Engineer: This site mixes greasy side chains with charges of both signs, spread over helices and loops, and a nanobody has to accommodate that mixture.

The target is a DUF7660 domain-containing protein from Bacteroidota: MGNNTLPEEVTDRKSFVEFCNSLRTEFNADNDSWKNNTLSTFLEALESYANDIQGYYNNNHLGINADIPTWRTFAAILRGASIYE

The starting nanobody, numbered sequentially along its chain, is: DVQLVESGGGLVQPGGSLRLSCAYSGSVSFIEAMDWYRQAPGKERELVAGILLWYGDYADSTNYADSVKGRFTISRDSAKNTVYLQMNSLKPEDTAVYYCNAKLFKRSGEKNYWGQGTQVTVSS

Analyst: Every structure and outcome here is a computational prediction, not an observation. Each variant changes the incumbent, the best binder so far, and is compared with it.

Engineer: Tell me if Phe105Ser compromises binding.

Analyst: Yes, predicted binding is severely compromised. In CDR3, Phe105 rests against target Tyr56; with serine, no reliable pose emerges. A small hydroxyl side chain probably cannot replace the ring's surface.

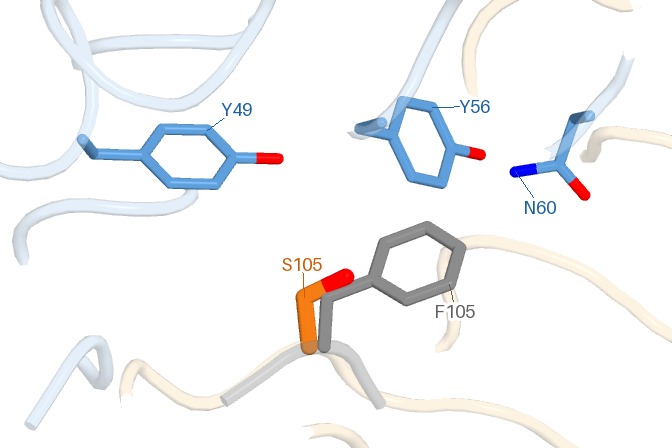
Phe105Ser near target Tyr49, Tyr56 and Asn60, with the old side chain gray, the new one orange and target residues blue. The close-ups each come from a single predicted structure, whose polar contacts are dashed; the text goes by what most predictions agree on, which may be fewer bonds.

Engineer: What's the verdict on Arg107Phe?

Analyst: Unfavourable, with far weaker predicted binding. This CDR3 arginine forms a salt bridge with target Glu44, hydrogen-bonds to Ser48 and lies along Tyr84 and Glu85. Phenylalanine yields no trustworthy pose, plausibly because it brings no charge to an acidic patch.

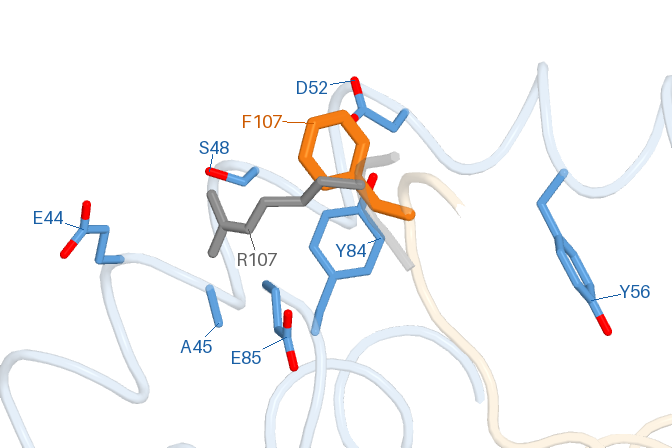
Arg107Phe near target Glu44, Ser48, Tyr84 and Glu85.

Engineer: Does the Leu52His variant bind less well than the incumbent?

Analyst: Yes, much less well in the prediction. Leu52, in CDR2, sits against target Asn60 and Leu62. Histidine leaves the pose uncertain and may be too polar for that spot.

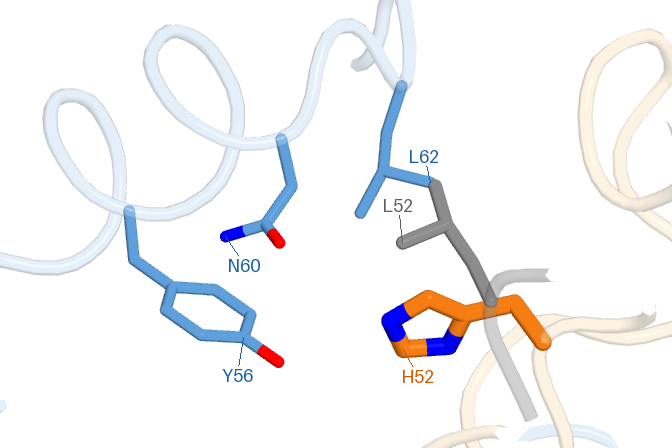
Leu52His near target Tyr56, Asn60 and Leu62.

Engineer: Should I prioritize Ala33Ile when choosing which binders to make?

Analyst: Yes, predicted binding rises, and it becomes the incumbent. Ala33, in CDR1, has no consistent contact, whereas isoleucine reaches target Asn60, perhaps filling a gap. Elsewhere, binder Trp54 gains target Ile83 and binder Asp60 bonds backbone to backbone with target Gly63, though binder Phe30 leaves target Arg79.

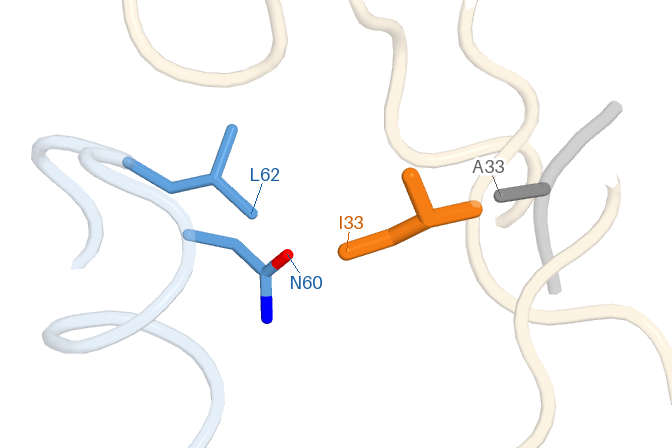
Ala33Ile near target Asn60 and Leu62.

Engineer: Tell me if Arg107Trp compromises binding.

Analyst: It does, badly, by prediction. Arginine pairs with target Glu44 and hydrogen-bonds to Ser48 and the Tyr84 backbone; tryptophan has no dependable pose. A larger ring, even with a hydrogen-bond donor, seems no substitute for the charge.

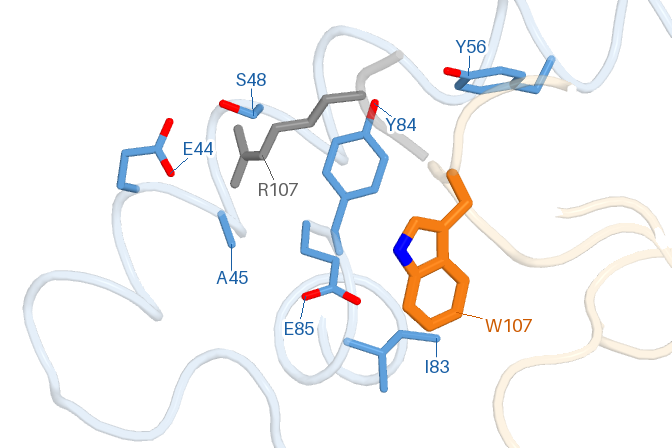
Arg107Trp laid onto the earlier design's pose, near target Glu44, Ser48, Tyr84 and Glu85.

Engineer: What's the verdict on Glu32Tyr?

Analyst: Strongly unfavourable for predicted binding. Glu32, in CDR1, touches and hydrogen-bonds to target Tyr49. Tyrosine gives no settled pose; it may be too bulky, or a poorer acceptor than the carboxylate.

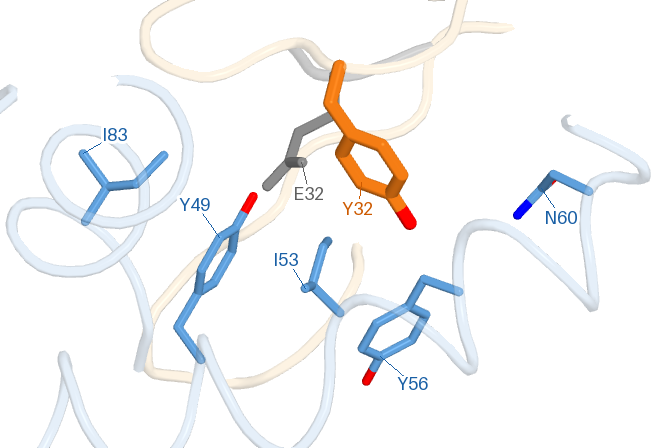
Glu32Tyr laid onto the earlier design's pose, near target Tyr49, Ile53 and Tyr56.

Engineer: Does the Phe105Gln variant bind less well than the incumbent?

Analyst: Yes, it is expected to bind far less well. The ring now contacts target Ile53 as well as Tyr56, and glutamine finds no convincing pose. It is longer than serine yet also fails, suggesting a need for nonpolar surface.

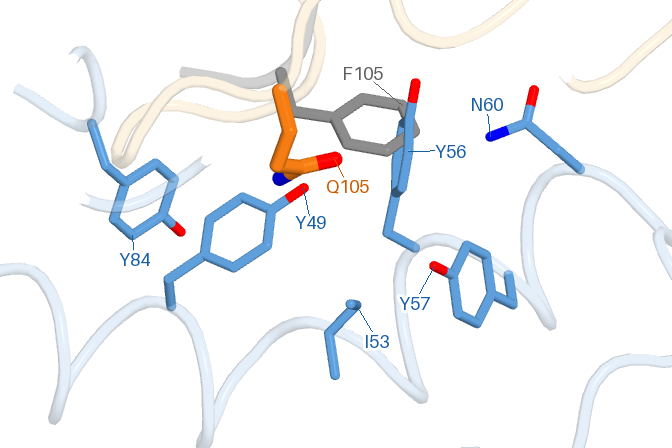
Phe105Gln near target Tyr49, Ile53 and Tyr56.

Engineer: Should I prioritize Leu104Arg?

Analyst: Yes, computed binding rises, so it is carried forward. Leu104, in CDR3, makes no lasting contact. Arginine hydrogen-bonds to the backbone of target Ile83 and forms a salt bridge with Glu85. Binder Lys106 loses its own bridge to that glutamate, so the gain may come from arginine engaging charge and backbone together.

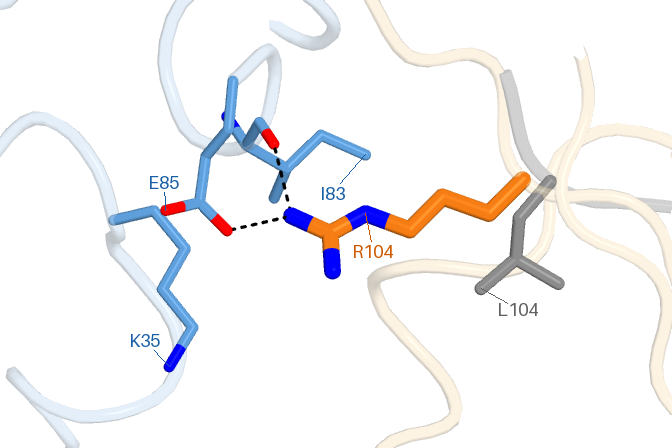
Leu104Arg near target Lys35, Ile83 and Glu85.

Engineer: Tell me if Tyr55Lys+Arg107Leu compromises binding.

Analyst: Yes, modelled binding drops sharply, with no reliable pose. Tyr55, in CDR2, lies against target Ile64, Arg72 and Ala76, where lysine might meet a like charge. Leucine at 107 cannot pair with target Glu44. Either change could be responsible.

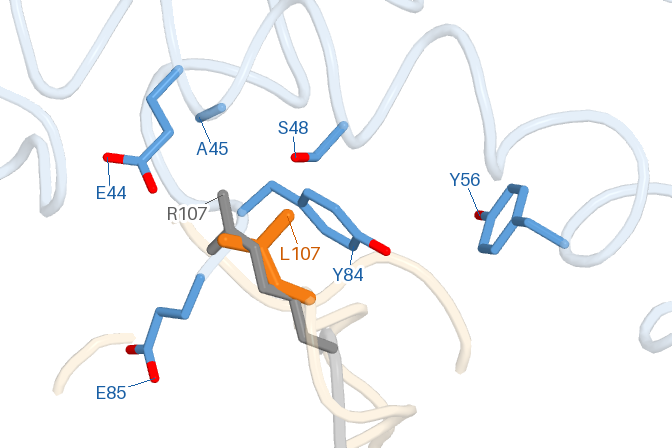
Arg107Leu near target Glu44, Tyr84 and Glu85.

Engineer: What's the verdict on Leu52Phe+Tyr58Asp?

Analyst: Favourable: predicted binding improves, and both enter the incumbent. Phe52 keeps leucine's current contacts with target Tyr57 and Leu62 and adds Ile64. Also in CDR2, Asp58 forms a salt bridge with target Arg72, replacing tyrosine's hydrogen bond and packing. Binder Tyr55 additionally gains target Pro7 and a hydrogen bond to the Arg72 backbone. Both changes make chemical sense, but their contributions cannot be separated.

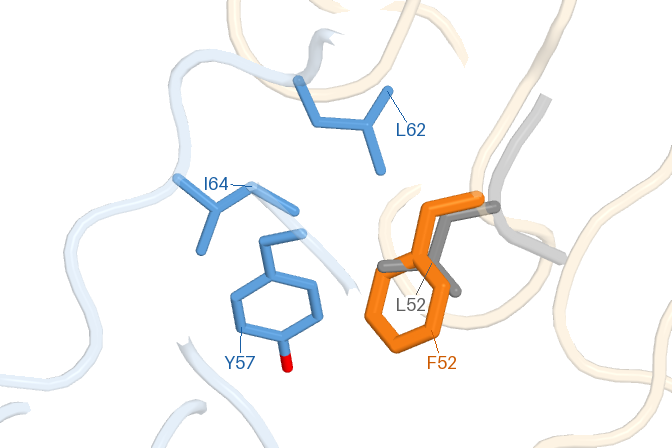
Leu52Phe near target Tyr57, Leu62 and Ile64.

Engineer: Does the Leu53Phe variant bind less well than the incumbent?

Analyst: No, about as well in the model, and the incumbent stays. Leu53, in CDR2, only grazes target Leu6, and phenylalanine has no regular partner, so little seems at stake.

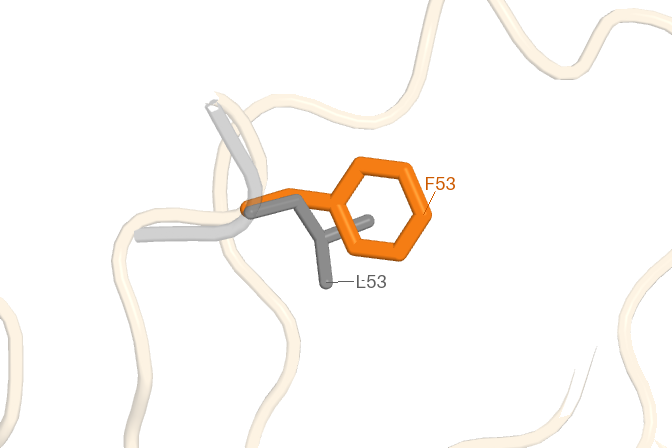
Leu53Phe, with no target residue close enough to be drawn.

Engineer: Should I prioritize Ser29Leu?

Analyst: No particular reason; predicted binding is essentially unchanged, so it is not kept. Ser29, in CDR1, just brushes target Arg79 and Ile83. Leucine settles against Arg79, but binder Trp54 loses target Ala76, which may offset that.

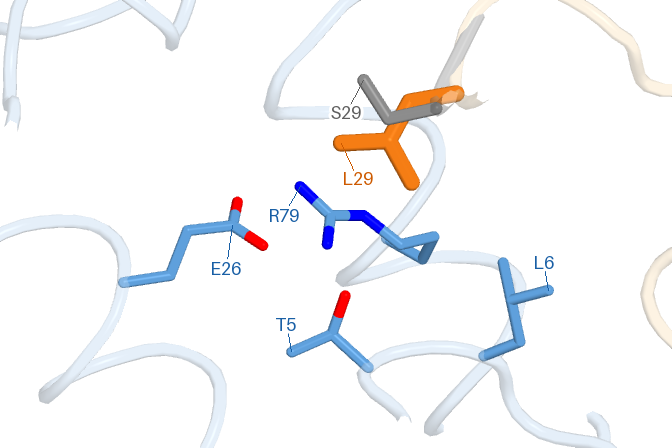
Ser29Leu near target Leu6, Glu26 and Arg79.

Engineer: Tell me if Phe52Met+Arg104Val compromises binding.

Analyst: Yes, predicted binding weakens. Methionine keeps target Tyr57 and Ile64 but loses Leu62. Valine gives up the salt bridge to target Glu85 and the backbone bond to Ile83, which it now scarcely reaches. Binder Asp58 also loses its bridge to target Arg72. The result fits arginine's earlier benefit, though either change may contribute.

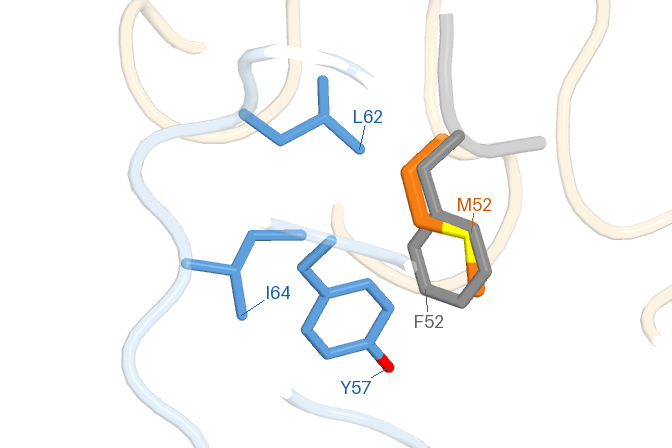
Phe52Met near target Tyr57, Leu62 and Ile64.

Engineer: What's the verdict on Ile33Thr+Arg107Lys?

Analyst: Neutral: computed binding holds about level, and the incumbent stands. Threonine loosens the contact with target Asn60. Lysine loses the hydrogen bond to the target's Tyr84 backbone but preserves the Glu44 salt bridge and lies along Tyr84 and Glu85. Given the uncharged replacements, positive charge looks like the main requirement at 107.

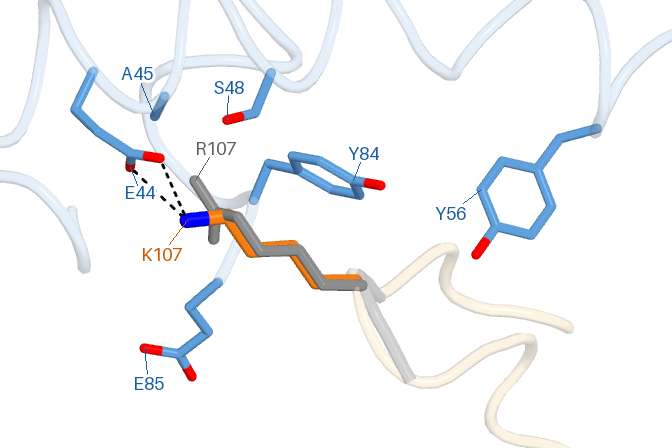
Arg107Lys near target Glu44, Tyr84 and Glu85.

Engineer: Does the Ser29Phe+Phe105Ala variant bind less well than the incumbent?

Analyst: Yes, far less well by prediction, and the pose moves. Phe29 gains contact with target Glu26 and Arg79. Ala105 keeps target Tyr56 but loses Tyr49 and Ile53, and binder Tyr55 loses target Pro7 and Ala76. The other results at 105 make the missing ring the likelier cause, without clearing Phe29.

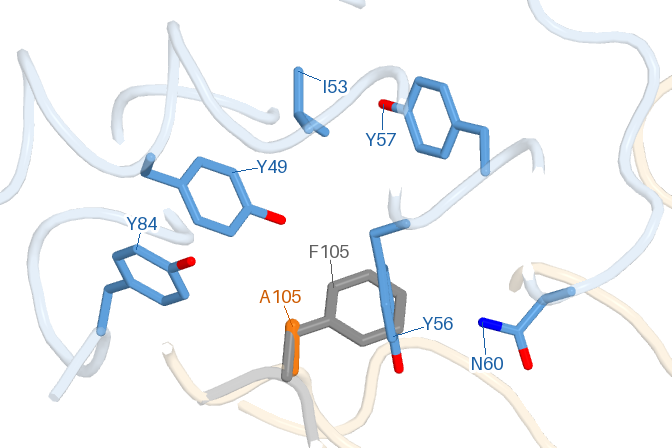
Phe105Ala near target Tyr49, Ile53 and Tyr56.

Engineer: Should I prioritize Trp54Tyr+Gly109Val?

Analyst: No, deprioritize it; predicted binding falls. Trp54, in CDR2, spans target Pro7, Ala76, Arg79, Gly80 and Ile83; tyrosine picks up Leu6 but loses Ile83. In CDR3, valine loses glycine's faint contact with target Tyr56, and binder Arg104 ends up near the like-charged target Lys35. The smaller ring or a disturbed CDR3 could explain it.

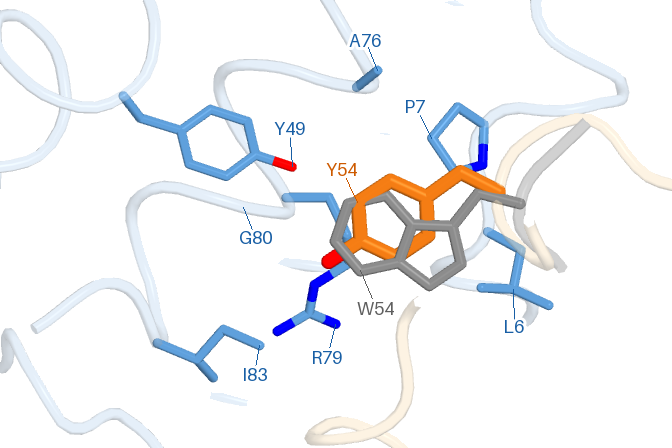
Trp54Tyr near target Leu6, Pro7, Ala76, Arg79, Gly80 and Ile83.

Engineer: Tell me if Ser29Lys+Trp54Ile compromises binding.

Analyst: Yes, heavily, according to the model. Lys29 gains a salt bridge with target Glu26 and a hydrogen bond to target Ser33. Ile54 retains target Pro7 and the backbone bond to Glu8, but loses Ala76, Arg79, Gly80 and Ile83. Losing the indole's broad coverage probably outweighs the polar gains, though neither change is seen alone.

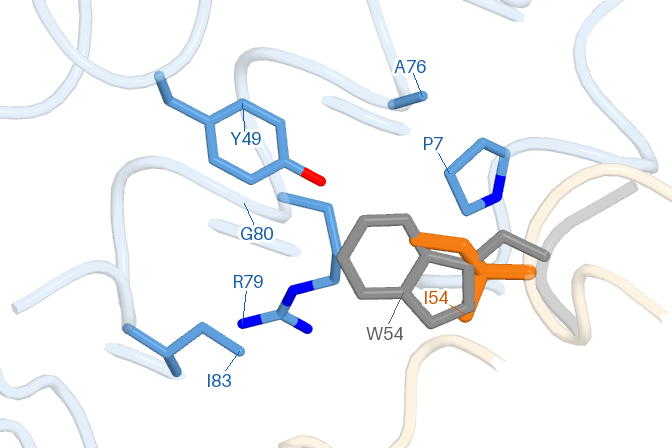
Trp54Ile near target Pro7, Ala76, Arg79, Gly80 and Ile83.

Engineer: Which design comes out best overall?

Analyst: The one carrying Ala33Ile+Leu52Phe+Tyr58Asp+Leu104Arg, predicted to bind far better than the start, with a confidently modelled interface.

Its sequence is: DVQLVESGGGLVQPGGSLRLSCAYSGSVSFIEIMDWYRQAPGKERELVAGIFLWYGDDADSTNYADSVKGRFTISRDSAKNTVYLQMNSLKPEDTAVYYCNAKRFKRSGEKNYWGQGTQVTVSS

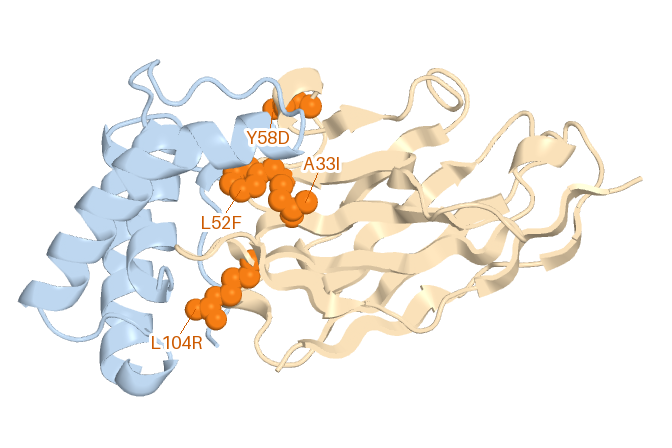
The whole final complex, with the target pale blue, the binder pale orange and side chains that differ from the start as orange spheres.

Engineer: So what does this target want from a binder?

Analyst: The predictions favor broad rings on its nonpolar patches: binder Phe105 against target Tyr49, Ile53 and Tyr56, and binder Trp54 across target Pro7 and the helix from Ala76 to Ile83. Position 52 suits leucine or phenylalanine beside target Leu62. Isoleucine at 33 beats alanine, although threonine is tolerated alongside Lys107.

They also favor matched polar partners: a positive side chain at 107 for target Glu44, arginine at 104 for target Glu85, and glutamate at 32 for target Tyr49. Around target Arg72, binder Tyr55 and Asp58 fit well, though the evidence comes from paired changes.

The changes to avoid, on these predictions, are uncharged residues at 107, small or polar ones at 105, histidine at 52, tyrosine at 32 and probably smaller side chains at 54. Extra hydrophobic bulk at 29 or 53 appears to buy nothing.